# Editing a minibinder against peptide deformylase 2

The target is peptide deformylase 2 from Geobacillus stearothermophilus, an enzyme that removes formyl groups from new proteins.

Target sequence: MITMKDIIKEGHPTLRKVAEPVPLPPSEEDKRILQSLLDYVKMSQDPELAAKYGLRPGIGLAAPQINVSKRMIAVHVTDENGTLYSYALFNPKIVSHSVQQCYLTTGEGCLSVDRDVPGYVLRYARITVTGTTLDGEEVTLRLKGLPAIVFQHEIDHLNGIMFYDRINPADPFQVPDGAIPIGR

Starting binder, 69 residues: QNHGDSNVLNREELEEYIEELGLDTSVEEVIERGRVRVQLPDGREVTISLLSYDEDDDDSFQVNVRLIL

This is the structural model for those sequences.
Amino acid sequence: MITMKDIIKEGHPTLRKVAEPVPLPPSEEDKRILQSLLDYVKMSQDPELAAKYGLRPGIGLAAPQINVSKRMIAVHVTDENGTLYSYALFNPKIVSHSVQQCYLTTGEGCLSVDRDVPGYVLRYARITVTGTTLDGEEVTLRLKGLPAIVFQHEIDHLNGIMFYDRINPADPFQVPDGAIPIGR
Amino acid sequence: QNHGDSNVLNREELEEYIEELGLDTSVEEVIERGRVRVQLPDGREVTISLLSYDEDDDDSFQVNVRLIL
């Protein structure tokens, strides 16, 4: 069971490593870890369970954030149309993406970053992600909007990339012409 | 100014943001605490951090707003 004490913070060297692929078929230990990531994001979004266990709400979580340098992510997010994207994946990979870019108008935060970092984080507007589920099935996901932003945020953790690495350092609020603002 | 261009808000913009998203906080609480973390009814977390406020100059009020991913 993951709690806030397991979440490592900015400065911890594991957050800057490239995580190792998970061998397939996954071990029982790797399945337990991946399931625990999904359990955390779901529980943290239930106000009663979050209060009971002192969890900060998260929409996604990557294994490096619990000091496990393996390519695993969990995402549990509802988009603006009410569609739920709930996935726990081994070896997620962006296999294609749009030229068009987007950004979250609130900016981004992270459970592993306690300081305030203003600015727009530049993301691909549409992505295609592949990965392997807990049941060993391969999935292909075509994503846009908030789910696409969250998957890119979590996959970046597997490559040692923090969200603020993608903010324009000269002007944090400058974005390319045609970039799509994504609200809520 | 365009609402979609910044995650730094003045007082009026923060009041509108709080109302639009149904946040359980207030400008006064943000001033008092300097940073509030608010869970939305849908389970997401928003962090609101006071960047500047001179109590003798209401126009100095600025906050940063972030969605926790």

The site centres on the target loop from Thr105 to Tyr120, which offers exposed backbone, nonpolar patches and acidic side chains. The target's Arg56, Pro57, Ile59, Phe173 and Arg184 also contribute. All structures and outcomes here come from computation, not from an assay. Each mutant is compared with the parent sequence, the best design so far.

## 1. Positions 63 and 64

Would skipping valine 63 to alanine and asparagine 64 to leucine mean missing a better binder? In the binder's third strand, Val63 has no lasting target contact, while Asn64 touches target Pro118.

Yes, predicted binding improves greatly, and this mutant becomes the parent sequence. Leu64 lies against target Asp116, Val117 and Pro118, while Ala63 stays off the interface. Broader nonpolar packing probably helps, though neither edit is tested alone.

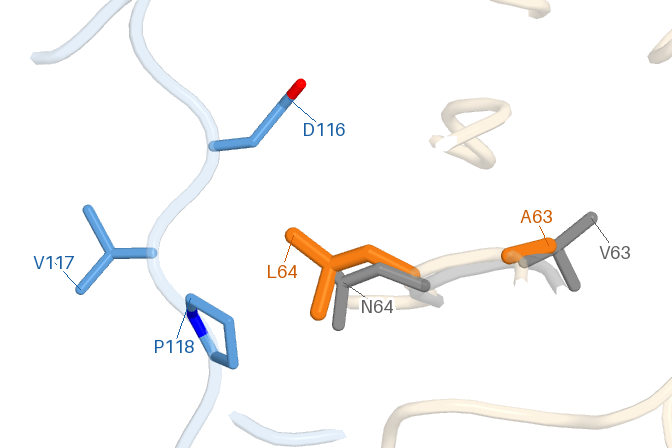
Asparagine 64 to leucine and valine 63 to alanine, with old side chains gray, new ones orange, and target Asp116, Val117 and Pro118 blue. In every panel, a dashed line is a polar contact in that particular model; the discussion ignores those that don't recur across predictions.

## 2. Positions 5 and 67

Should aspartate 5 to isoleucine with leucine 67 to tyrosine be avoided? The binder's loop residue Asp5 hydrogen-bonds through its backbone to target Tyr120. Its third-strand Leu67 touches target Leu104 and pairs backbones with Gly107 and Gly109.

Yes, predicted binding drops sharply. Ile5 keeps its bond, but Tyr67 trades target Leu104 and Gly107 for Thr106 and Arg184, suggesting that the ring fits poorly in leucine's place.

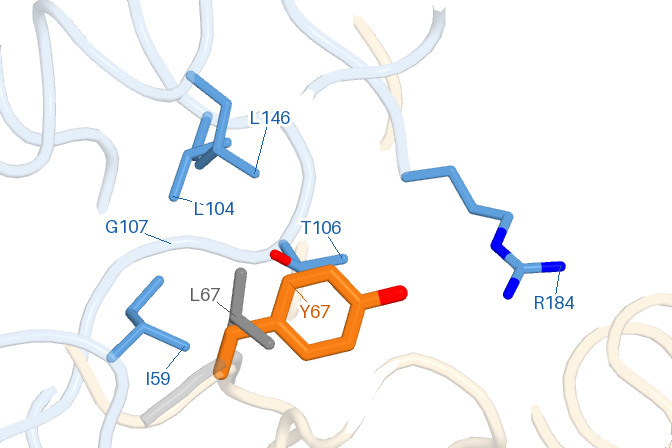
Leucine 67 to tyrosine, with target Leu104, Thr106, Gly107 and Arg184.

## 3. Positions 17 and 66

How do tyrosine 17 to phenylalanine and arginine 66 to glutamine affect affinity? The binder's helical Tyr17 touches target Thr106, and its third-strand Arg66 forms a salt bridge with target Asp116.

Predicted affinity probably decreases. Phe17 meets target Arg184, and Gln66 hydrogen-bonds to the target backbone at Glu108 and Val117, which may not repay the lost charge pair.

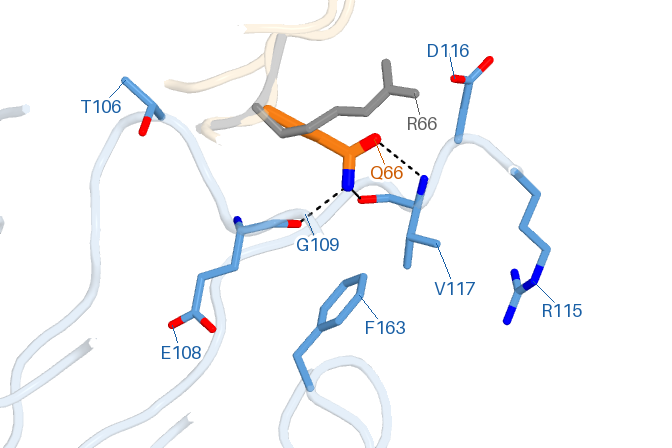
Arginine 66 to glutamine, with target Glu108, Asp116 and Val117.

## 4. Positions 5 and 43

Is a better binder lost by omitting aspartate 5 to glutamine and glycine 43 to isoleucine? Binder Asp5 bonds to target Tyr120, while second-strand Gly43 only grazes target Ser44, Gln45 and Pro57.

No, computed binding declines. Gln5 keeps the backbone bond and Ile43 rests on target Gln45, but binder Gln39 loses target Ser44 and Pro47. The added bulk may displace it.

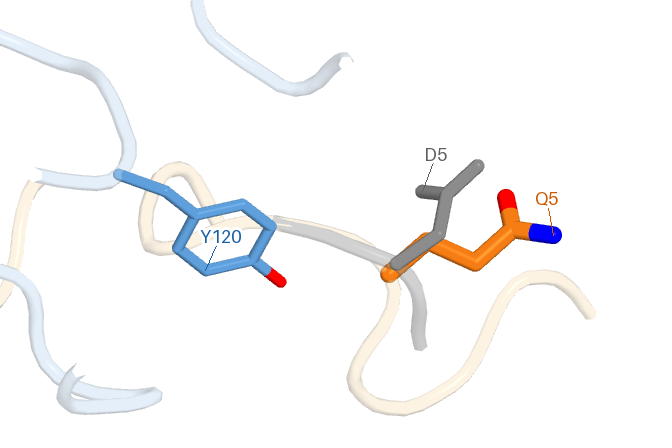
Aspartate 5 to glutamine, with target Tyr120.

## 5. Positions 7 and 67

Are asparagine 7 to arginine and leucine 67 to alanine edits to avoid? The binder's loop residue Asn7 hydrogen-bonds to the target backbone at Thr106 and Gly119, and its Leu67 touches target Leu104.

Yes, modelled binding is far weaker. Arg7 lies against target Tyr120 and Phe173 without asparagine's bonds, and Ala67 keeps only its backbone pairing with target Gly109. Both losses plausibly matter.

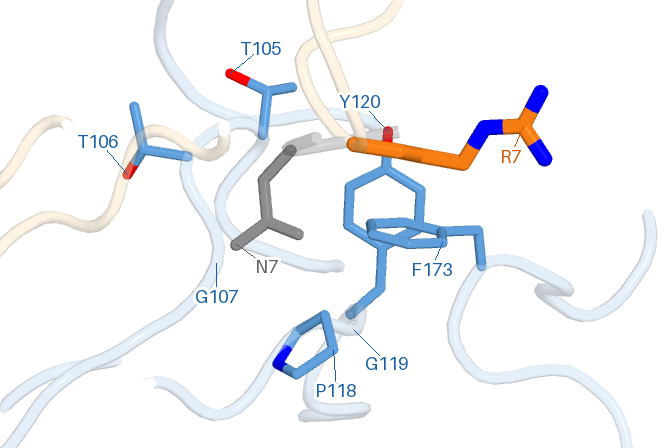
Asparagine 7 to arginine, with target Thr106, Gly119, Tyr120 and Phe173.

## 6. Positions 5 and 64

What do aspartate 5 to asparagine and leucine 64 to glutamine do to affinity? Binder Asp5 bonds to target Tyr120, and binder Leu64 spans target Asp116 to Pro118.

Predicted affinity falls steeply. Asn5 shifts to target Thr105, and Gln64 touches only target Pro118, as the original asparagine does. This supports a nonpolar preference at position 64.

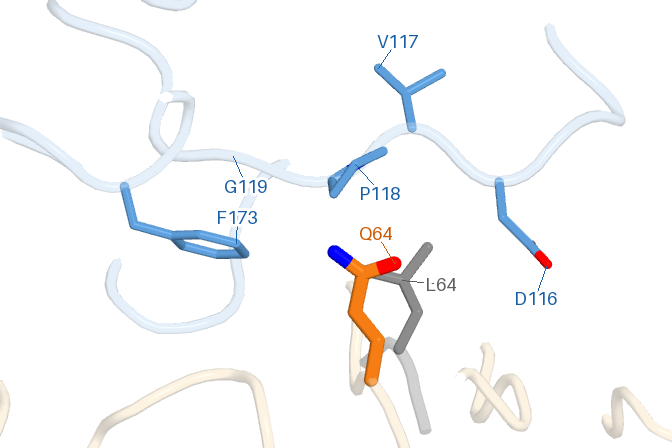
Leucine 64 to glutamine, with target Asp116, Val117 and Pro118.

## 7. Positions 10, 21 and 26

Would dropping asparagine 10 to threonine, leucine 21 to glutamate and serine 26 to threonine forfeit a gain? Only the helical Leu21 steadily touches the target, at Arg184.

Yes, predicted binding improves slightly, and all three edits join the parent sequence. Glu21 forms a salt bridge with target Arg184, the likeliest cause, since neither threonine makes lasting contact.

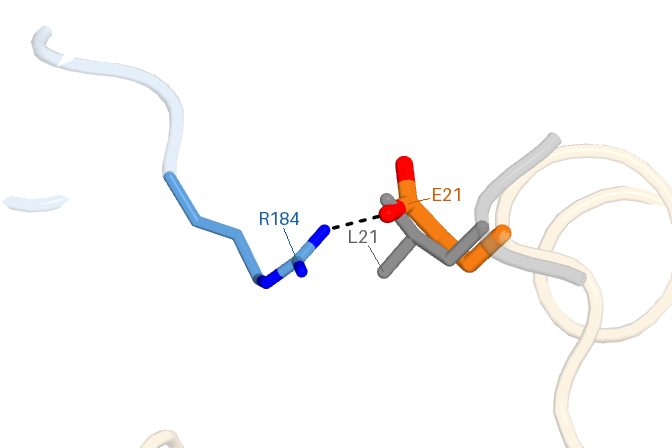
Leucine 21 to glutamate, with target Arg184.

## 8. Positions 17, 45 and 66

Should changing tyrosine 17, glutamate 45 and arginine 66 all to glutamine be avoided? Tyr17 now only brushes target Thr106. The binder's second-strand Glu45 forms a salt bridge with target Arg56, as its Arg66 does with target Asp116.

Yes, computed binding drops greatly. Gln17 leaves the interface, and the other glutamines replace salt bridges with hydrogen bonds, suggesting that complementary charges matter.

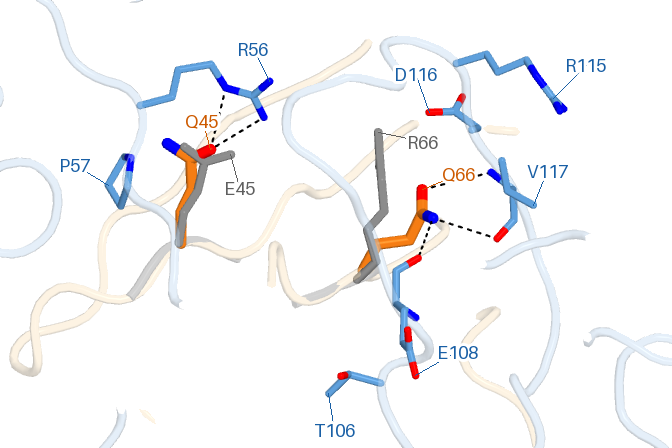
Arginine 66 and glutamate 45 to glutamine, with target Arg56 and Asp116.

## 9. Positions 37 and 66

How does affinity respond to arginine 37 to serine and arginine 66 to tyrosine? The binder's first-strand Arg37 lies against the like-charged target Arg56, and its Arg66 pairs with target Asp116.

Predicted affinity decreases. Ser37 hardly reaches target Arg56, Tyr66 hydrogen-bonds to target Asp116, and binder Glu21 loses its salt bridge. Lost charge pairs may outweigh any relief from repulsion.

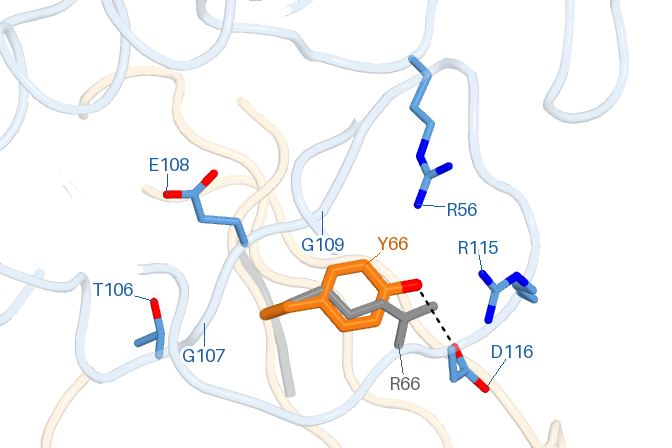
Arginine 66 to tyrosine, with target Glu108, Gly109 and Asp116.

## 10. Positions 6 and 44

Would passing over serine 6 to tryptophan and arginine 44 to isoleucine miss an improvement? The binder's loop residue Ser6 contacts target Tyr120 and Phe173. Its second-strand Arg44 touches target Ile59 and sits near target Arg184.

Yes, modelled binding is slightly better, and both edits enter the parent sequence. Trp6 pairs backbones with target Thr105 and rests on Thr106, while Ile44 packs against target Ile59 and Arg184. Either the new loop contacts or reduced repulsion could be responsible.

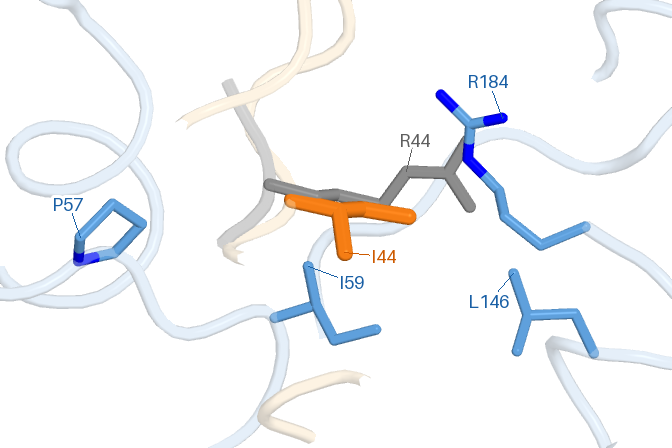
Arginine 44 to isoleucine, with target Ile59 and Arg184.

## 11. Positions 8 and 65

Should one avoid valine 8 to asparagine with valine 65 to glutamine? The binder's loop residue Val8 touches target Pro118 and Phe173, and its third-strand Val65 touches target Thr106.

Yes, predicted binding is much weaker. Asn8 keeps only target Phe173, Gln65 stays on target Thr106, and binder Trp6 loses its backbone pairing. Polar amides probably suit these packing positions poorly.

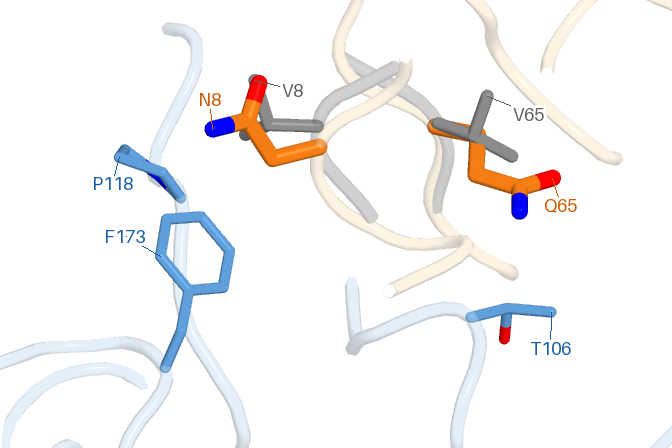
Valine 8 to asparagine and valine 65 to glutamine, with target Thr106, Pro118 and Phe173.

## 12. Positions 37 and 39

What is the effect of arginine 37 to tryptophan and glutamine 39 to tyrosine? In the binder's first strand, Arg37 touches target Arg56, and Gln39 hydrogen-bonds to the target backbone at Ser44 and Gln45.

Computed affinity decreases. Both rings reach target Pro57, but the bond to target Gln45 disappears, as does binder Trp6's backbone pairing. Extra packing apparently fails to compensate.

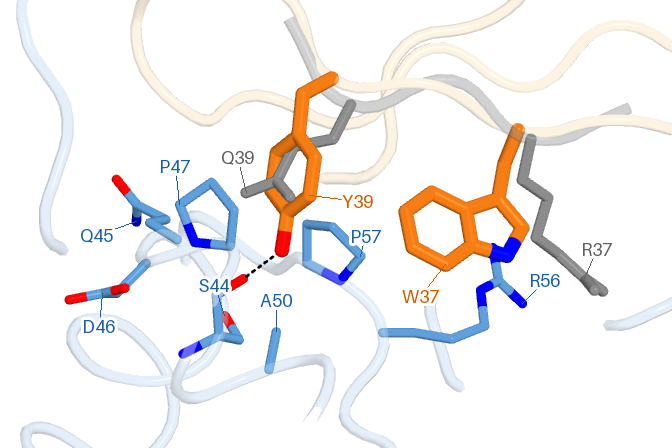
Glutamine 39 to tyrosine and arginine 37 to tryptophan, with target Ser44, Gln45, Arg56 and Pro57.

## 13. Positions 8, 35 and 51

Would leaving out valine 8 to leucine, arginine 35 to threonine and leucine 51 to methionine cost a better binder? Val8 touches target Pro118 and Phe173. First-strand Arg35 bonds to target Asp114 and forms a salt bridge with target Asp116, which second-strand Leu51 also touches.

No, predicted binding is about the same. Leu8 keeps target Phe173, Met51 keeps target Asp116, and Thr35 loses contact. This particular salt bridge seems dispensable, unless other changes offset its loss.

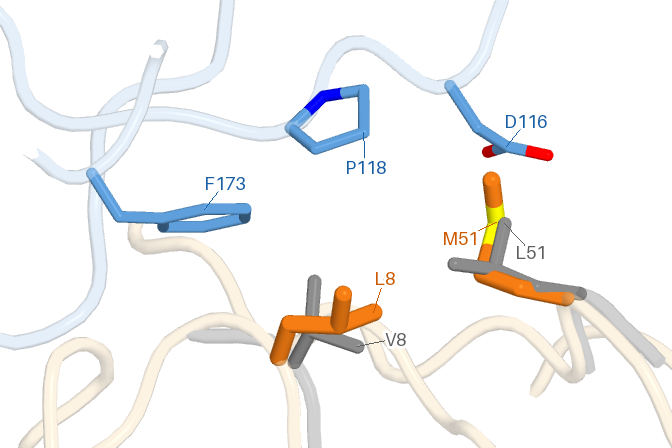
Valine 8 to leucine and leucine 51 to methionine, with target Asp116, Pro118 and Phe173.

## 14. Positions 43 and 65

Should glycine 43 to glutamine with valine 65 to isoleucine be avoided? Gly43 skims target Gln45 and Pro57, while Val65 touches target Thr106.

Yes, though predicted binding drops only slightly. Ile65 keeps its contact and Gln43 rests on target Gln45, whose bond to binder Gln39 disappears. Again, a side chain at position 43 may crowd Gln39.

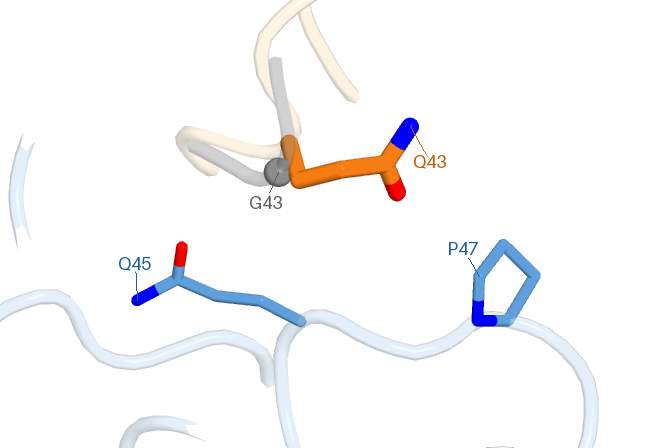
Glycine 43 to glutamine, with target Gln45 and Pro47.

## What does this target want from a binder?

The best design is mutant 10, predicted to bind far better than the start. It carries Trp6, Thr10, Glu21, Thr26, Ile44, Ala63 and Leu64.

Final sequence: QNHGDWNVLTREELEEYIEEEGLDTTVEEVIERGRVRVQLPDGIEVTISLLSYDEDDDDSFQALVRLIL

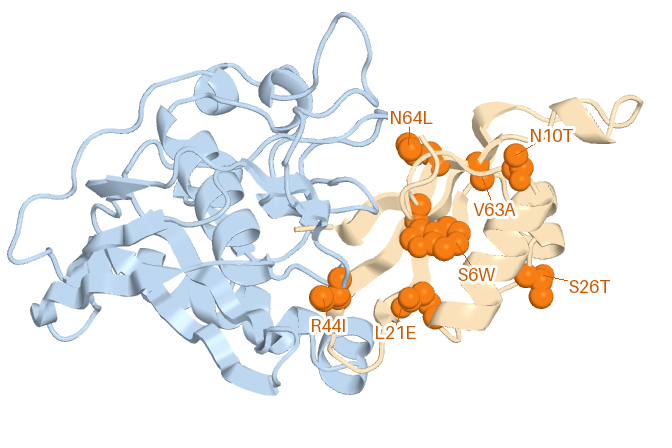
The final complex, with the target pale blue, the binder pale orange and the changed side chains as orange spheres.

The predictions favor a binder whose third strand pairs with the target backbone at Gly107 and Gly109, with aliphatic side chains at binder positions 64, 65 and 67 to 69, and also at 8 and 44. They favor opposite charges, with binder Arg66, Glu45 and Glu21 facing target Asp116, Arg56 and Arg184 respectively, and the amides of binder Asn7 and Gln39 bonding to target backbone.

Because edits come in groups, each preference is an inference. In the binder, the predictions argue against polar residues at 8, 64 and 65, a neutral residue at 66, a ring or a very small side chain at 67, and added bulk at 43.